# A nanobody against a helical surface of Transportin-1

The site on Transportin-1 posed a problem of mixed chemistry. Its helices and loops set hydrophobic side chains among amides and charges of both signs, so a binder had to cover nonpolar surface without stranding polar groups away from water.

Target sequence: MASNAIISSWLIVVFSSVPVGADMQPYVGLVLNNLVEIINRPNTPKTLLENTAITIGRLGYVCPQEVSPMLQQFIRPWCTSLRNIRDNEEKDSAFRGICMMIGVNPAGVVQDFIFFCDAVASWVSPKDDLRDMFYKILHGFKDQVGEENWQQFSEQFPPLLKERLSACYGV

Starting nanobody: QVQLQESGGGLVQAGGSLRLSCAASGSILGRSSSTWYRQAPGKQREWVATMLFFGYIIYASSVEGRFTLSRDNAKNTVYLQMNSLKPEDTAVYYCNLLYRFTDYWGQGTQVTVSS

The two are predicted to dock like this:
């Protein structure tokens, strides 16, 4: 299996047409290191975990190039924290950021992709453009791994999660 | 319930090789992602390498070209072949499997690389 070809193709498919830059880079590394430590801390209050995840997501929206290298280190507690909150504007902004970070560094999410799928499925009514971002990421992964591997992967889903992803996104 | 047992650690001179094994109870290896982590004294746990369930492998840059991850589904075991070892590779190495939202961890195996 040609791992570089898979990563490159997924990156091209998901976000090849959206170049973004930001001027927050001098501060991001320090802040991000602290946020990642907090979100991985055991026994942290749920509200603090949720607010930390939202902040990381918003940082990723503004500075996706700087934040995306750390994606693997926080993506799982990020997804598990935010799947439990109702649809709202903070969740919307955070998920837009995570989609941009995945576009920059898809390798950072593949280990934990099942948790991302669960977090996407937690949305009741995402805005159309956010739904389109989810659609592109889910189909990008499915297309890259192929139908047989996708079916094996989706066997890990609880039935309700599998049904929601199929019905809402066609995967 | 899945249980993991690491083995193959030990003392080796710099430039040497070791092969770590992670044996899993149960037959979930071919449907799970396998990861090795390591932790040196006084440092945070560091990701080393991951094999996704369909065989795609990703290495940390510090070990790429020197370490090789593989698996034997018949023996329900993941292997980490570590070549050209350096003192900086000294750590406790942990095996992890992710299946159906659940992590399974081994207890770790000590690798010590002397100069």
């Amino acid at each position: 299996m040609a791992s570089n070809a898979i990563i490159s193709s997924w990156l091209i498919v998901v976000f090849s047409s959206v170049p973004v830059g930001a001027d927050m880079q001098p501060y991001v590394g320090l802040v991000l290191n602290n946020l990642v430590e907090i979100i991985n801390r055991p026994n942290t209050p749920k509200t603090l975990l949720e607010n930390t995840a939202i902040t990381i997501g918003r940082l990723g929206y503004v500075c996706p190039q700087e934040v995306s290298p750390m994606l693997q280190q926080f993506i799982r507690p990020w997804c598990t924290s935010l799947r439990n909150i109702r649809d709202n504007e903070e969740k919307d902004s955070a998920f837009r950021g995570i989609c941009m970070m995945i576009g920059v560094n898809p390798a950072g999410v593949v280990q934990d992709f099942i948790f991302f799928c669960d977090a996407v499925a937690s949305w009741v009514s995402p805005k159309d453009d956010l739904r389109d971002m989810f659609y592109k990421i889910l189909h990008g992964f499915k297309d890259q791994v192929g139908e047989e591997n996708w079916q094996q992967f989706s066997e890990q889903f609880p039935p309700l999660l599998k049904e929601r992803l199929s019905a809402c996104y066609g995967v | 319930q899945v249980q993991l047992q690491e083995s193959g650690g030990g003392l080796v001179q710099a430039g040497g090789s070791l092969r770590l094994s992670c044996a899993a109870s149960g037959s979930i290896l071919g449907r799970s992602s396998s990861t090795w982590y390591r932790q040196a004294p006084g440092k945070q746990r560091e990701w080393v390498a991951t094999m996704l369930f369909f065989g795609y492998i990703i290495y940390a840059s510090s070990v790429e070209g020197r370490f090789t991850l593989s698996r034997d589904n018949a023996k329900n075991t993941v292997y980490l072949q570590m070549n050209s070892l350096k003192p900086e590779d000294t750590a406790v190495y942990y095996c992890n499997l992710l299946y159906r939202f659940t992590d399974y961890w081994g207890q770790g195996t000590q690798v010590t690389v002397s100069s």

All structures and effects on binding described here came from computation, not experiment. Numbering runs sequentially along each chain and follows no antibody scheme. Each round edited the baseline, meaning the best design up to that point.

## The binding loops and their polar partners

The first round put tyrosine in place of Arg100, in the binder's CDR3. In terms of predicted binding, this was a step backward from the baseline. The arginine had lain against the target's Gln156, hydrogen-bonded to it through its own main chain, and also bonded to the backbone of Glu155. The variant could not be placed reliably, so no new contacts explained the result.

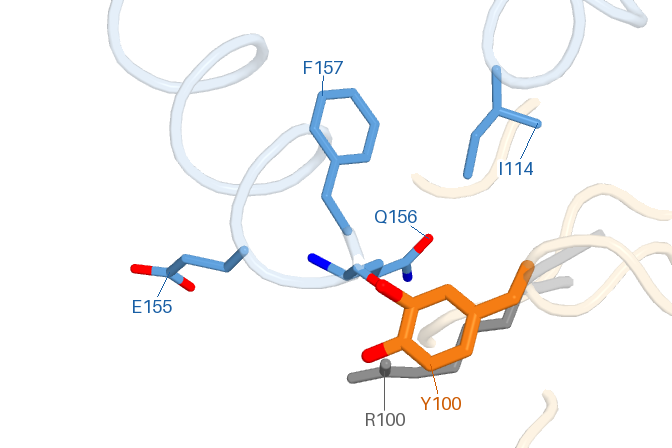
Tyrosine in place of Arg100 near the target's Ile114, Glu155, Gln156 and Phe157, with the old side chain gray, the new one orange and target residues blue. Only one of the repeated predictions is pictured each time, with dashes for its possible hydrogen bonds; some don't hold up in repeat predictions, and the text doesn't count them.

Round two combined arginine in place of Thr50, leucine in place of Tyr56 and lysine in place of Asp103. Against the baseline, predicted binding was far weaker. Thr50 had hydrogen-bonded to the target's Gln111 and Asp103 had formed a salt bridge with its Arg76, while Tyr56 had no lasting partner. No dependable pose emerged. Repulsion between the lysine and Arg76 was a plausible cause, but the edits could not be separated.

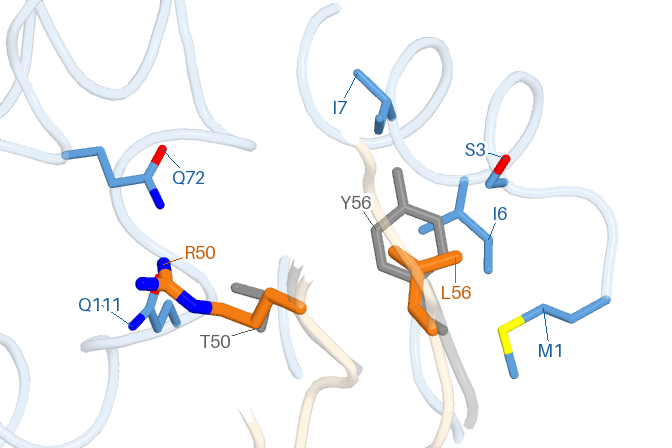
Arginine in place of Thr50 and leucine in place of Tyr56, overlaid on the earlier pose near the target's Ile6, Ile7, Gln72 and Gln111.

## CDR1 and the target's Gln111 loop

Round three introduced arginine in place of Ser33, lysine in place of Tyr56 and leucine in place of Ile57. Modelled binding improved, and the variant became the baseline. Whereas serine had only grazed the target's Gln111, arginine rested against it, bonded to its backbone and formed a salt bridge with Asp112, although it also approached the like-charged Arg76. The binder's Thr50 lost its hold on Gln111, while its Leu52 gained contact there. Positions 56 and 57 made no persistent contact, which suggested, without proving, that the gain arose at position 33.

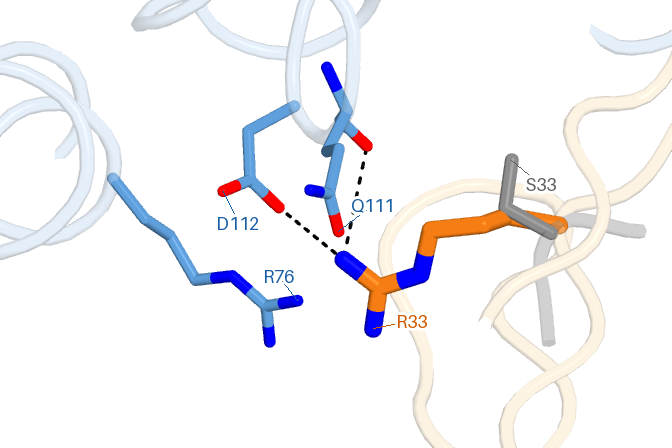
Arginine in place of Ser33, with the target's Arg76, Gln111 and Asp112.

Asparagine in place of Arg33, in round four, was a further predicted improvement and was carried forward. The short, neutral amide kept the hydrogen bond to the backbone of the target's Gln111, giving up both the salt bridge and the unfavorable approach to Arg76. The binder's Thr50 also regained Gln111. Apparently the backbone bond was worth more when supplied without arginine's bulk and charge.

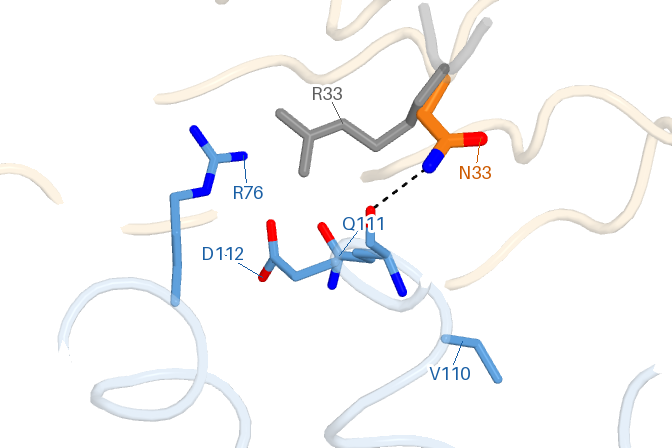
Asparagine in place of Arg33, with the target's Arg76, Val110, Gln111 and Asp112.

## CDR3 and its neighbors

Round five tested isoleucine in place of Phe101. Compared with the baseline, computed binding was much weaker. The phenyl ring had spanned the target's Ile114, Phe115, Asp118 and Pro158, whereas isoleucine reached only Ile114 and Phe115. The binder's Arg100 also lost its main-chain bond to the target's Gln156. Hydrophobicity alone seemed insufficient on a patch that suited the reach and flat face of a ring.

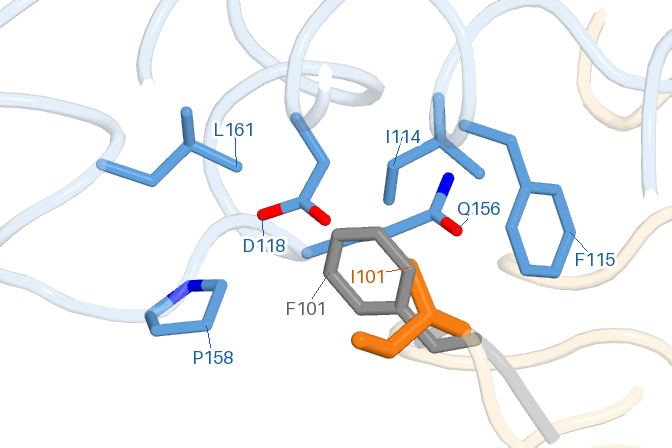
Isoleucine in place of Phe101, with the target's Ile114, Phe115, Asp118, Pro158 and Leu161.

With phenylalanine in place of Gly30 and arginine in place of Tyr99, in round six, predicted binding deteriorated. The glycine's main chain had hydrogen-bonded to the target's Gln152, but phenylalanine found no regular partner. Tyr99 had leaned on the target's Gln156, which arginine merely brushed. Either loss could have been responsible.

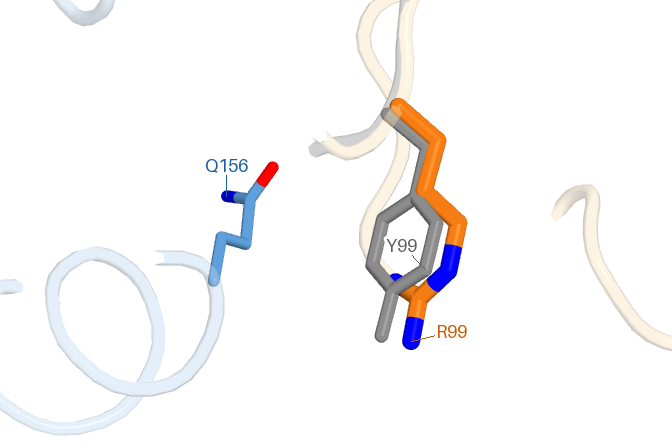
Arginine in place of Tyr99, beside the target's Gln156.

Round seven brought phenylalanine in place of Leu52, histidine in place of Tyr99 and glutamate in place of Asp103. The set was a large step backward in expected binding. The original residues had engaged the target's Val110 and Gln111, its Gln156, and its Arg76, respectively. Although two edits preserved hydrophobicity or charge, the variant had no trustworthy pose, and the cause remained unresolved.

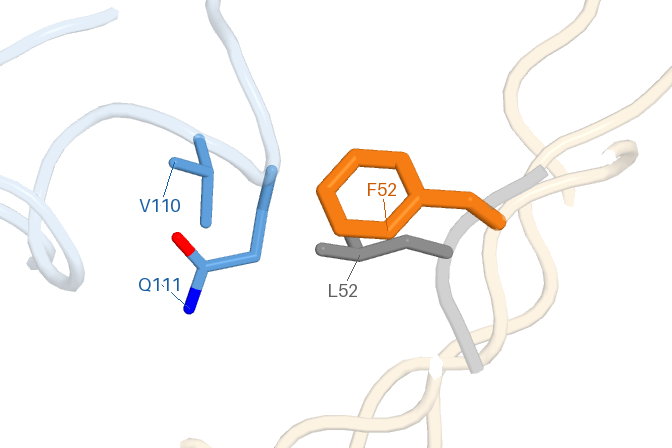
Phenylalanine in place of Leu52, with the target's Val110 and Gln111.

Round eight paired tyrosine in place of Lys56 with tyrosine in place of Arg100. Predicted binding was far stronger, and both edits entered the baseline. Arg100 had by then engaged only the target's Gln156. Tyr100 nestled against Ile114, Phe153, Gln156 and Phe157 and hydrogen-bonded to the backbone of Phe153, using both the nonpolar and polar character of its residue. The binder's Arg31 now formed a salt bridge with the target's Glu155, bonded to the backbone of Gln152 and lay along Gln156, from which the binder's Tyr99 withdrew.

Position 56 lost only a faint touch on the target's Gln144, so Tyr100 was the likelier source of the gain. Yet the same edit had fared worse in round one, in a variant differing only by having Ser33 and Ile57. Its value evidently depended on context, perhaps on Asn33 steadying the pose.

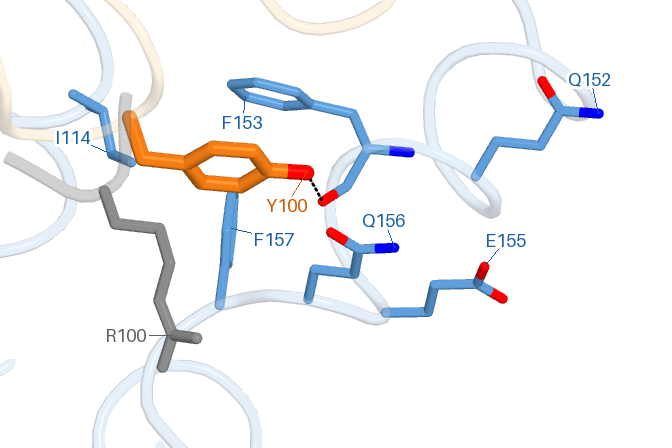
Tyrosine in place of Arg100, with the target's Ile114, Gln152, Phe153, Glu155, Gln156 and Phe157.

## CDR2 and the flanking positions

In round nine, with histidine in place of Asn33 and aspartate in place of Phe53, modelled binding deteriorated sharply. Phe53 had sat against the target's Phe141, Val145 and Phe153, a greasy cluster ill suited to a carboxylate. The pose shifted, both new residues hydrogen-bonded to the target's Gln156, and histidine met Phe153 instead of the Gln111 backbone. The binder's Arg31 lost its salt bridge. The new bonds apparently could not repay these losses, though neither edit was tested alone.

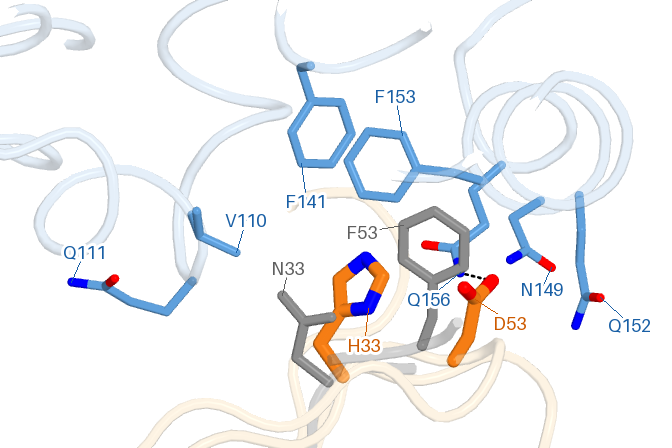
Aspartate in place of Phe53 and histidine in place of Asn33, with the target's Gln111, Phe141, Phe153 and Gln156.

Round ten, with histidine in place of Phe54 and glutamate in place of Tyr99, was a predicted step backward. The smaller, more polar ring kept the target's Val145 and Asn149 but left Gln144. Glutamate lost tyrosine's faint contact with the target's Gln156. The binder's Arg31 also let go of its partners, so the cost may have been partly indirect.

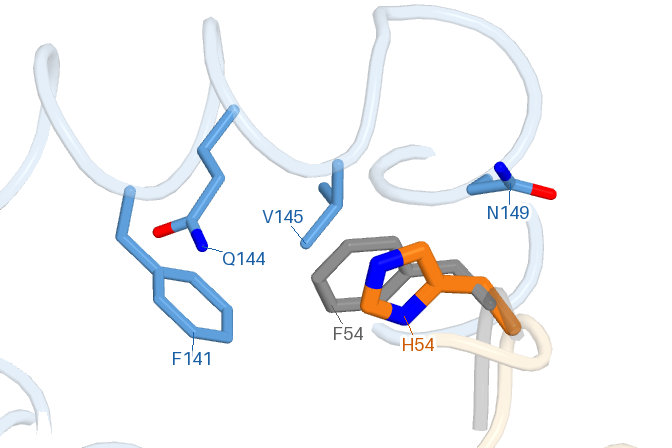
Histidine in place of Phe54, with the target's Phe141, Gln144, Val145 and Asn149.

Tryptophan in place of Tyr99, in round eleven, gave much weaker computed binding than the baseline. Both rings only skimmed the target's Gln156, so local contacts did not explain it. The binder's Arg31, however, lost the target's Gln152 and Gln156, and its Phe54 lost Gln144. Tyr99 may have helped to position the surrounding loops.

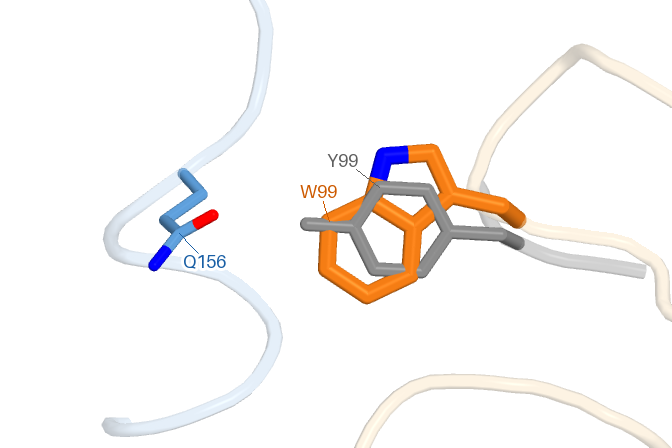
Tryptophan in place of Tyr99, beside the target's Gln156.

Round twelve used lysine in place of Tyr56 and tryptophan in place of Leu57. Predicted binding was essentially unchanged, and the baseline stayed. Lysine just brushed the target's Gln144, and position 57 remained without a stable partner. This tolerance supported the inference that Tyr100 had driven the gain in round eight.

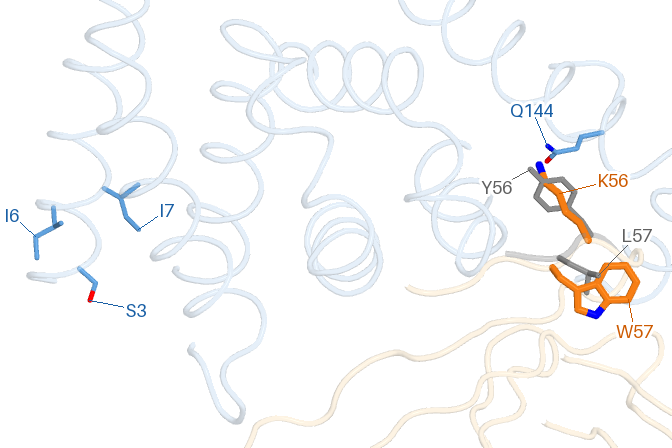
Lysine in place of Tyr56 and tryptophan in place of Leu57, with the target's Ser3, Ile6, Ile7 and Gln144.

## Contacts along the target's C-terminal helices

Lysine in place of Arg31, in round thirteen, was a major setback for expected binding. Arginine had joined the target's Gln152 backbone, Glu155 and Gln156, whereas lysine only grazed Gln156. The binder's Phe53 and Phe54 lost some contact too. Since the charge was conserved, what mattered was probably the broad guanidinium group, which can donate hydrogen bonds in several directions.

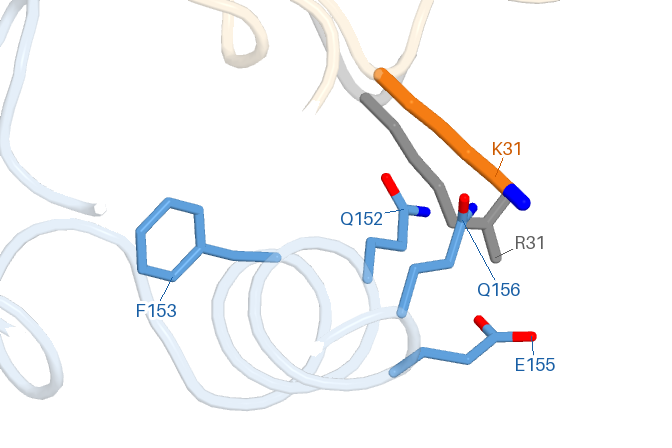
Lysine in place of Arg31, with the target's Gln152, Phe153, Glu155 and Gln156.

Round fourteen combined tyrosine in place of Phe53 with valine in place of Phe54. Against the baseline, predicted binding was far weaker. The two rings had covered the target's Phe141, Gln144, Val145, Asn149 and Phe153. A buried hydroxyl or a shortened side chain could have spoiled that fit, but without a credible pose both explanations remained conjecture.

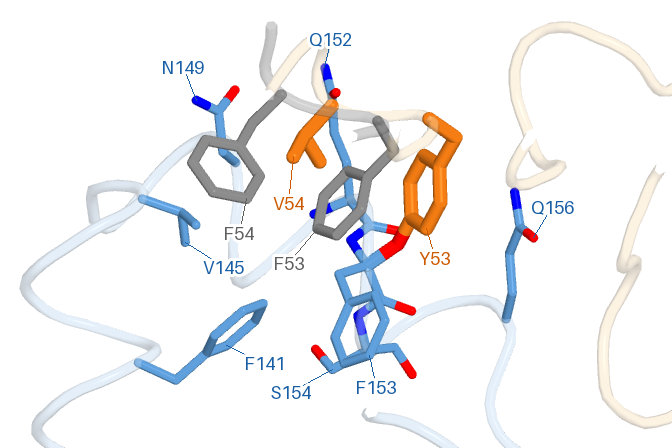
Tyrosine in place of Phe53 and valine in place of Phe54, with the target's Phe141, Val145, Asn149 and Phe153.

With serine in place of Phe54 and tyrosine in place of Asp103, in round fifteen, modelled binding fell steeply. The nanobody adopted a different pose. Serine held no consistent contact, and Tyr103, having no salt bridge to the target's Arg76, settled on Val145 and Asn149, formerly covered by the binder's Phe54. Removing two separate anchors together probably released the original orientation.

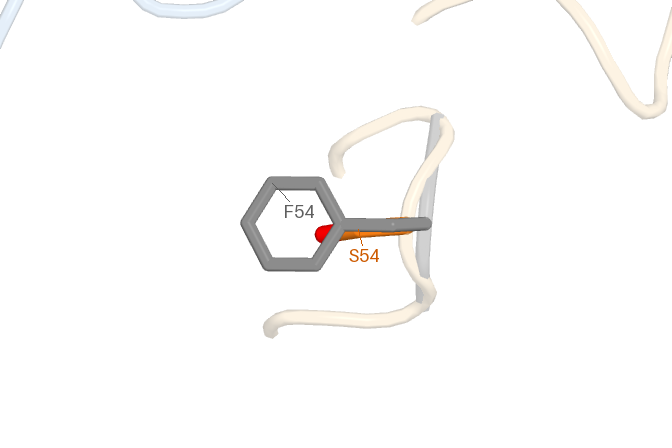
Serine in place of Phe54, with the old binder overlaid on the new pose and no target residue close enough to be drawn.

## What the target wants from a binder

The best design was that of round eight, with asparagine in place of Ser33, leucine in place of Ile57 and tyrosine in place of Arg100. It had a confidently modelled interface and was predicted to bind far better than the starting nanobody.

Final nanobody: QVQLQESGGGLVQAGGSLRLSCAASGSILGRSNSTWYRQAPGKQREWVATMLFFGYLIYASSVEGRFTLSRDNAKNTVYLQMNSLKPEDTAVYYCNLLYYFTDYWGQGTQVTVSS

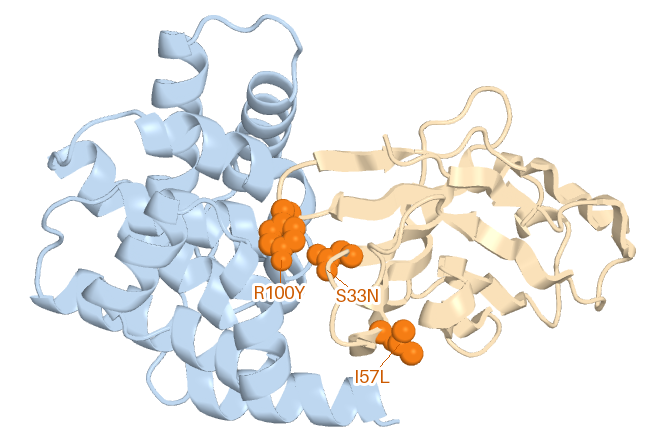
The final complex, with the target pale blue, the binder pale orange and side chains that differ from the start as orange spheres.

The predictions favored an aromatic core: the binder's Phe101 over the target's Ile114 and Phe115, its Phe53 and Phe54 around the target's Val145, and, given Asn33 and Leu57, its Tyr100 against the target's Phe153 and Phe157. The binder's Leu52 and Leu98 extended the nonpolar cover.

Around that core, they favored precisely placed polar groups: arginine at 31 for the target's Glu155, the small, neutral Asn33 and Thr50 for its Gln111, and aspartate at 103 for its Arg76. Positions 56 and 57 appeared permissive, whereas Tyr99 was best left alone despite its scant contact. The changes to avoid were trading the ring at 101 for isoleucine, substituting lysine at 31 and enlarging the ring at 99. On the weaker evidence of combined edits, so were smaller or more polar residues at 53 and 54 and replacements for Asp103.